# Swaps in a nanobody against a Lentisphaerota low-complexity protein

The target, a low-complexity protein from unclassified Lentisphaerota: MPEMKQSKMFHFLRDGKIEDFNRELQRGTAVDLENADLRGVDLRGCNLKGVSLKGAYMSYTDLRGLDLRFSNLEGASIKSAKISGAYFPENIMPEEILMSVTQGTRMRTVKHHVYEEKGKEQ

The starting nanobody binder, numbered sequentially along its chain: QVQLVESGGGSVQAGGSLRLSCAASGRTSSIAAEAWFRQAPGKERENVAVILLRSGKSYYAESVKGRFTISRDNAKNTVYLQMNSLKPEDTAVYYCAALVRPPSGTSPYKVDLYWGQGTQVTVSS

Predicted starting complex, target first:
Amino acid sequence: MPEMKQSKMFHFLRDGKIEDFNRELQRGTAVDLENADLRGVDLRGCNLKGVSLKGAYMSYTDLRGLDLRFSNLEGASIKSAKISGAYFPENIMPEEILMSVTQGTRMRTVKHHVYEEKGKEQ
Amino acid sequence: QVQLVESGGGSVQAGGSLRLSCAASGRTSSIAAEAWFRQAPGKERENVAVILLRSGKSYYAESVKGRFTISRDNAKNTVYLQMNSLKPEDTAVYYCAALVRPPSGTSPYKVDLYWGQGTQVTVSS
Repeated sequence: MPEMKQSKMFHFLRDGKIEDFNRELQRGTAVDLENADLRGVDLRGCNLKGVSLKGAYMSYTDLRGLDLRFSNLEGASIKSAKISGAYFPENIMPEEILMSVTQGTRMRTVKHHVYEEKGKEQ
Repeated sequence: QVQLVESGGGSVQAGGSLRLSCAASGRTSSIAAEAWFRQAPGKERENVAVILLRSGKSYYAESVKGRFTISRDNAKNTVYLQMNSLKPEDTAVYYCAALVRPPSGTSPYKVDLYWGQGTQVTVSS
């Protein structure tokens, strides 16, 4: 169930106030976006380093160019999100990204390595 | 920097078969997964099938399971969609998509999603 969080940090994102979000994050304000309702939000320019998006609902969200390498995306969904040029964490395999963007499945992380079909690691 | 070109669309009677091809060019070594989508007029684009390049695993939408087969010729950088037992409901523009993830090492884990131009499939009753 998507959560409409009560925090100012969440509402900055919902209201498109990305610069305010970034400023408050830099000041050390706590951020709770787990399971958050971010559907349709334009997140371009947002600093999400170290911010958990676990289980977040990001259908139709604009993620283009965003650096998500240091965010927790376990269980997040991105159906029909704009993802061109985004950086995704190494622990989310390409198939999880493709399935989530196309069908809205919840992305799963892998623990510690990249798989190949024949067991050879890259 | 990946270009995708679909071919093989056309008109066919219900119960017939078609084979779609999607040839990839450019930086094809960075393709991690390929998929077929379709869009009928006035409807949302929907996924039809996915193939994962490294494992060879495939996934199908329920509406086409058992009738459609996705496959890939790695030497030709071409993905196929074999469509059998076609129904009028399969009428749509079919699009190929490729998820690009640069190789590990010096490149960041930046993803890009590329689309072909589409090929029309028309199934008449």

All structures and outcomes here are computed predictions, unverified by measurement.

## Trial 1: glutamate 34 to tryptophan, alanine 35 to isoleucine, serine 55 to tyrosine

The binder's Ala35 (CDR1) grazes target Leu98, while its Glu34 (CDR1) and Ser55 (CDR2) make no steady contact. Which is predicted to bind more tightly, this variant or the starting design?

The starting design. The variant has no reliable pose, so contacts cannot single out a cause.

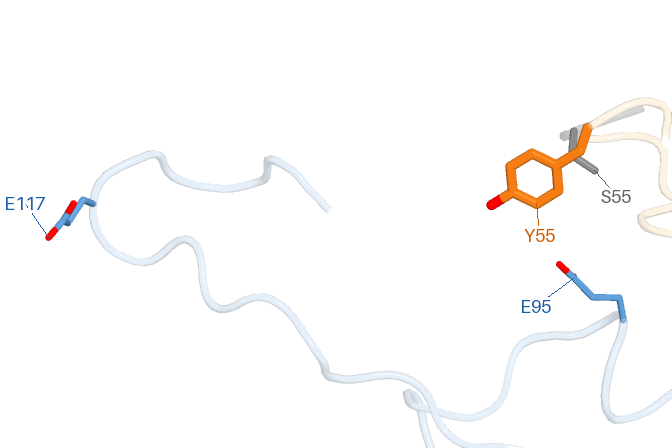
Serine 55 to tyrosine, old side chain gray and new orange, with target Glu95 and Glu117 in blue. Only one of the repeated predictions is pictured each time, with dashes for its possible hydrogen bonds; the discussion ignores those that don't recur across predictions.

## Trial 2: serine 55 to histidine

Binder Ser55 has no lasting partner on the target. Is this swap likely to reinforce binding?

No, binding is likely left as is, and the starting design stays. Histidine finds no partner either, although binder Asn47 gains a hydrogen bond to target Gln103.

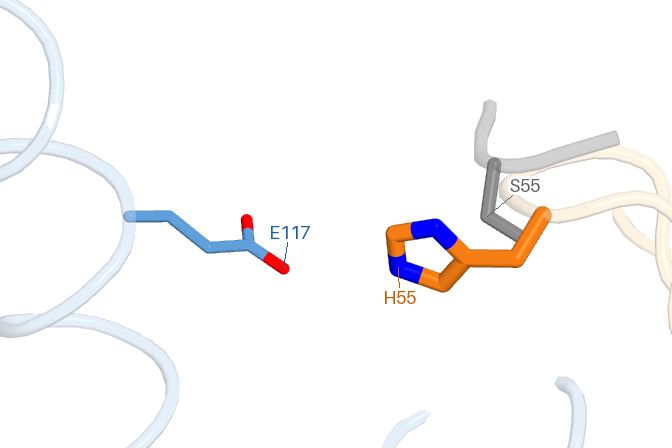
Serine 55 to histidine, with target Glu117.

## Trial 3: alanine 33 to glycine, glycine 105 to proline, tyrosine 109 to asparagine

Binder Ala33 (CDR1) brushes target Leu98. In CDR3, Gly105 lacks steady contact, while Tyr109 hydrogen-bonds to target Glu90 and pairs backbones with target Phe88. What would you expect from these swaps?

Expect much stronger binding, making this the running best. Asn109 keeps the backbone pairing but releases Glu90, and binder Val50 now meets target Leu98. Pro105 may stiffen the loop, but no swap can be credited individually.

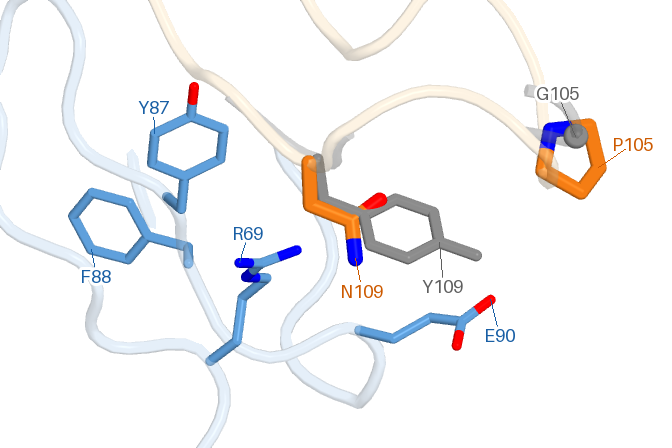
Tyrosine 109 to asparagine and glycine 105 to proline, with target Phe88 and Glu90.

## Trial 4: alanine 35 to proline, lysine 110 to asparagine, aspartate 112 to asparagine

Binder Ala35 now skims target Thr102. In CDR3, Lys110 rests on target Gly85 and Tyr87, and Asp112 hydrogen-bonds to that glycine's backbone. How does predicted binding shift, if at all?

It shifts downward. Pro35 packs against target Leu98 and Thr102, but both asparagines lose their hold on Gly85, and binder Phe37 leaves Thr102. These losses may outweigh the gain.

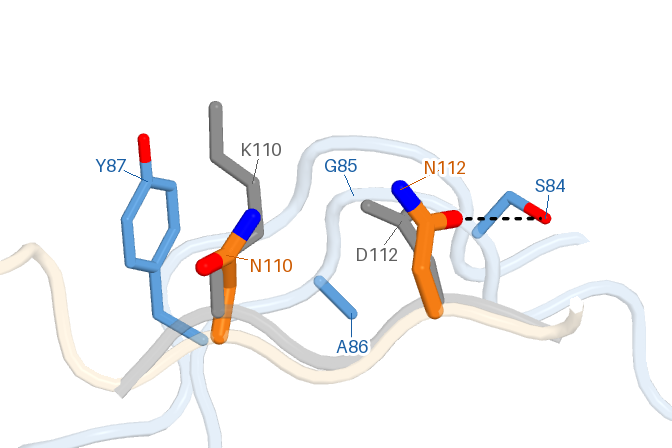
Lysine 110 and aspartate 112 each to asparagine, with target Ser84 through Tyr87.

## Trial 5: glycine 33 to methionine, proline 108 to tryptophan, asparagine 109 to isoleucine

Binder Gly33 grazes target Leu98. In CDR3, Pro108 lies against target Tyr87 and Asn109 pairs with target Phe88. Does this variant or the running best bind more tightly?

The running best, by a wide predicted margin. No dependable pose emerges, perhaps because the added bulk does not fit.

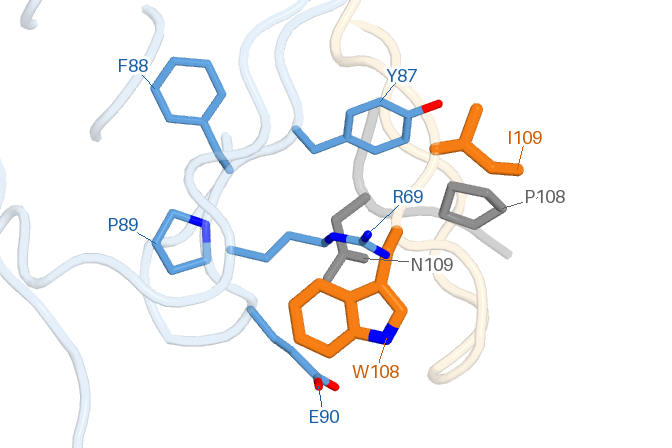
Asparagine 109 to isoleucine and proline 108 to tryptophan, with target Tyr87 through Glu90.

## Trial 6: leucine 52 to phenylalanine

Binder Leu52 (CDR2) sits against Glu95 and Met99 on a target helix. Is the interaction likely to be reinforced?

No, it is likely undermined severely. Phenylalanine keeps both contacts and adds target Leu98, while binder Val50 loses target Gln103. The contacts hardly explain so large a drop, though a rigid ring may fit poorly here.

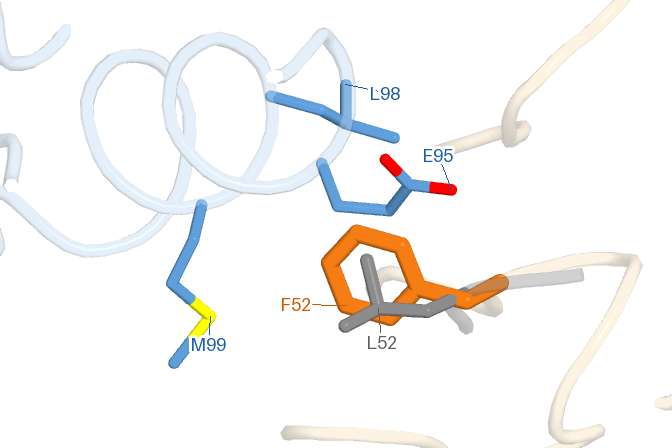
Leucine 52 to phenylalanine, with target Glu95, Leu98 and Met99.

## Trial 7: aspartate 112 to tyrosine

Binder Asp112 hydrogen-bonds to the backbone of target Gly85. What would you expect with tyrosine there?

Expect stronger binding, and a new running best. Tyrosine trades that bond for packing on target Ser84 and Gly85, and binder Leu113 gains a backbone hydrogen bond to Ser84. A flat ring plausibly suits the backbone these small residues leave exposed.

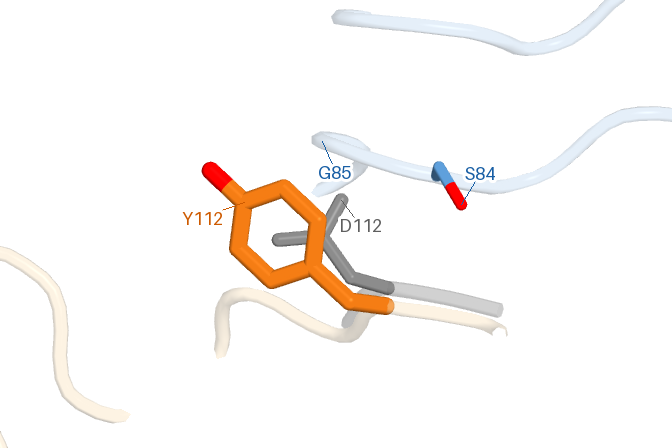
Aspartate 112 to tyrosine, with target Ser84 and Gly85.

## Trial 8: arginine 101 to lysine

Binder Arg101 (CDR3) touches target Pro94 and hydrogen-bonds to the backbone of target Ile92. Can you tell how binding shifts?

Predicted binding hardly shifts, and arginine stays. Lysine keeps the packing without the hydrogen bond, suggesting that this bond contributes little.

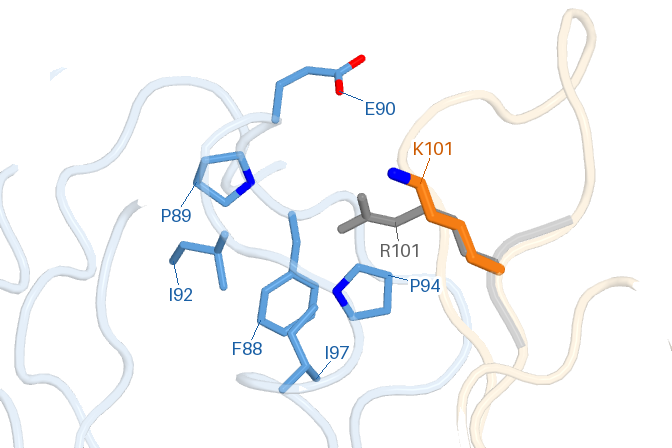
Arginine 101 to lysine, with target Ile92 and Pro94.

## Trial 9: glycine 33 to alanine, arginine 101 to isoleucine, lysine 110 to tryptophan

In the binder, Gly33 brushes target Leu98, Arg101 engages target Ile92 and Pro94, and Lys110 lies across target Gly85 and Tyr87. Which should bind more tightly, variant or running best?

Predictions strongly favor the running best. The variant cannot be placed reliably, leaving the responsible swap unclear.

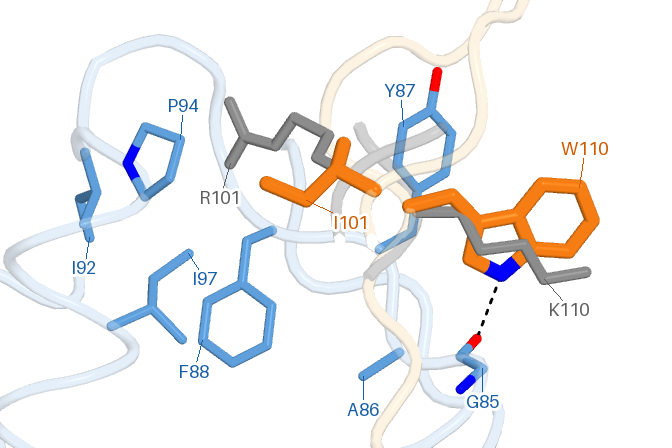
Lysine 110 to tryptophan and arginine 101 to isoleucine, with target Gly85, Tyr87, Ile92 and Pro94.

## Trial 10: tyrosine 112 to leucine

Binder Tyr112 covers target Ser84 and Gly85. Is leucine likely to reinforce the interaction?

No, it likely undermines it. Leucine scarcely reaches either residue, suggesting that the ring's shape matters beyond mere hydrophobicity.

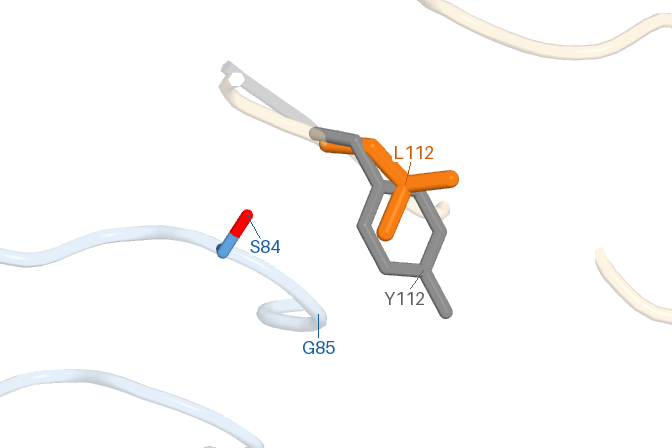
Tyrosine 112 to leucine, with target Ser84 and Gly85.

## Trial 11: alanine 32 to aspartate, glutamate 34 to alanine, valine 111 to phenylalanine

In the binder's CDR1, Ala32 contacts target Pro94 and Glu34 skims target Leu98. In CDR3, Val111 pairs backbones with target Gly85 and Ala86 and leans on target Phe88. What would you expect from this variant?

Expect stronger binding, and all three swaps join the running best. Phe111 keeps valine's contacts and also reaches target Pro94 and Ile97, while the CDR1 positions keep their partners. Fuller hydrophobic packing is a plausible reason, though Phe111 is not tested alone.

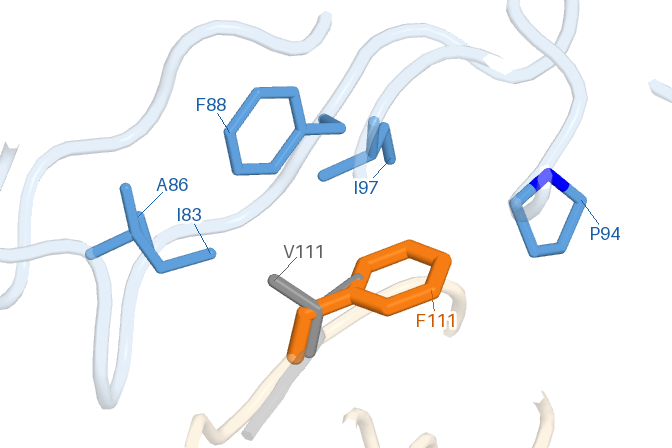
Valine 111 to phenylalanine, with target Phe88, Pro94 and Ile97.

## Trial 12: leucine 113 to isoleucine

Binder Leu113 (CDR3) nestles against target Ile83 and Val101, its backbone bonding to target Ser84. Does predicted binding shift?

Not appreciably, so leucine stays. Isoleucine makes the same contacts, probably because it is similar in size and hydrophobicity.

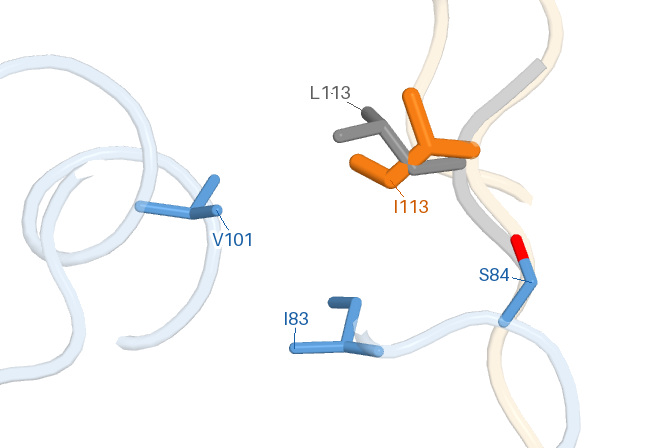
Leucine 113 to isoleucine, with target Ile83, Ser84 and Val101.

## Trial 13: arginine 101 to proline, serine 107 to arginine, leucine 113 to arginine

In the binder's CDR3, Arg101 now only grazes target Pro94, Ser107 hydrogen-bonds to target Tyr87, and Leu113 meets target Ile83 and Val101. Is the variant or the running best expected to hold more tightly?

The running best, by far. The variant has no trustworthy pose. A charge on the hydrophobic patch, a lost hydrogen bond or a proline-distorted loop could each contribute.

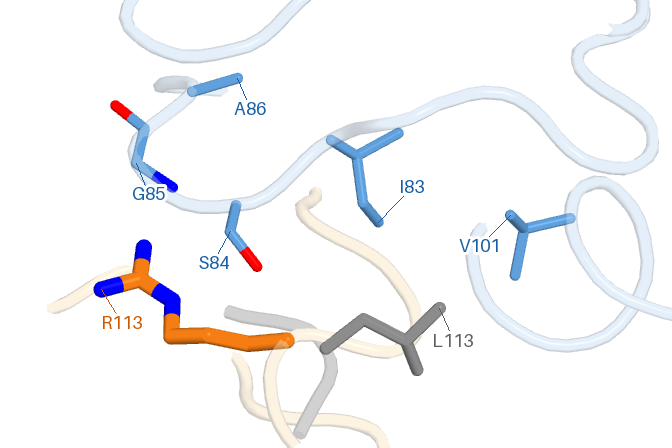
Leucine 113 to arginine, laid onto the earlier design's pose, with target Ile83, Ser84 and Val101.

## Trial 14: aspartate 32 to glutamate, glycine 33 to asparagine, leucine 113 to isoleucine

In the binder, Asp32 rests on target Pro94, Gly33 brushes target Leu98, and Leu113 contacts target Ile83 and Val101. Are these swaps likely to reinforce binding?

No, they likely undermine it greatly. Glu32 keeps Pro94, Asn33 presses on Leu98, and Ile113 loses Val101. Since the isoleucine swap alone is neutral, the larger CDR1 side chains are the likelier cause.

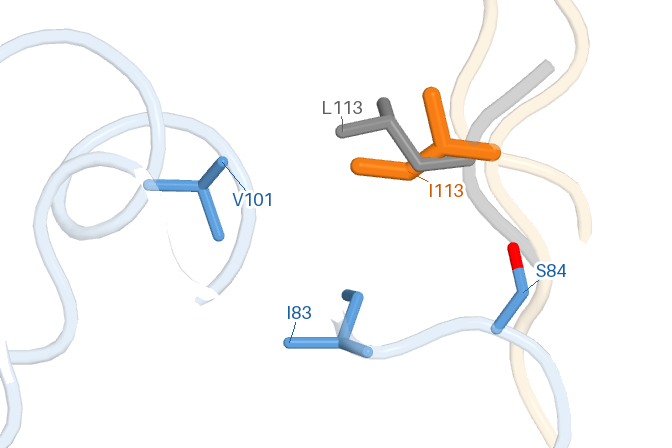
Leucine 113 to isoleucine, with target Ile83, Ser84 and Val101.

## Trial 15: arginine 54 to lysine, leucine 99 to lysine, tyrosine 112 to proline

Binder Arg54 (CDR2) skims target Glu95. In CDR3, Leu99 fits against target Pro94, Ile97 and Leu98, and Tyr112 covers target Ser84 and Gly85. How does predicted binding shift, if at all?

It shifts sharply downward, with no reliable pose. Lys99 may bring charge onto a hydrophobic surface, and Pro112 removes the ring and may bend the paired strand.

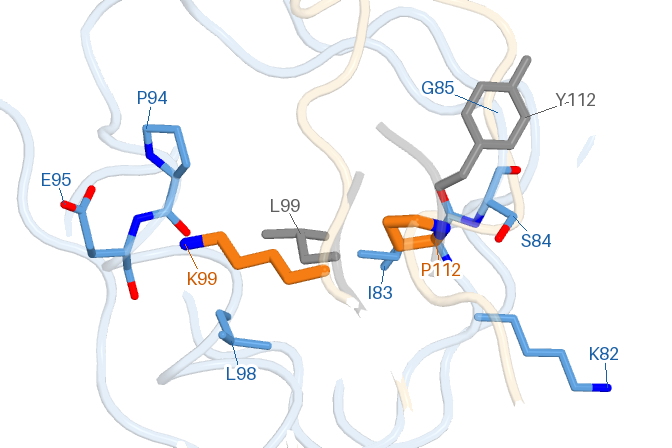
Leucine 99 to lysine and tyrosine 112 to proline, laid onto the earlier design's pose, with target Ser84, Gly85, Pro94 and Leu98.

## What this target wants from a binder

The overall best carries the swaps of trials 3, 7 and 11 and is predicted to bind far better than the start: QVQLVESGGGSVQAGGSLRLSCAASGRTSSIDGAAWFRQAPGKERENVAVILLRSGKSYYAESVKGRFTISRDNAKNTVYLQMNSLKPEDTAVYYCAALVRPPSPTSPNKFYLYWGQGTQVTVSS

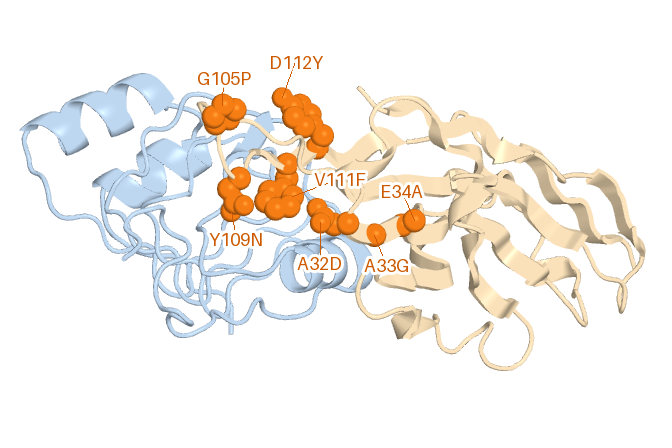
The final complex, target pale blue and binder pale orange, with side chains that differ from the start as orange spheres.

The predictions favor a CDR3 whose backbone, at binder positions 109, 111 and 113, hydrogen-bonds along target Ser84 to Phe88. They favor tyrosine at 112, leucine or isoleucine at 113, and hydrophobic side chains at 99 and 111 facing target Pro94 and Ile97. Binder Ser107 and Lys110 contact target Tyr87, while binder Phe37, Asn47, Val50, Leu52 and Tyr59 line the target helix. Binder Asp32, Gly33, Ala34, Pro105, Asn109 and Phe111 have support only as parts of combinations.

The predictions disfavor phenylalanine at binder position 52 and leucine at 112. Less certainly, because those swaps come in groups, they argue against bulk at 33, positive charge at 99 or 113, and proline at 101 or 112.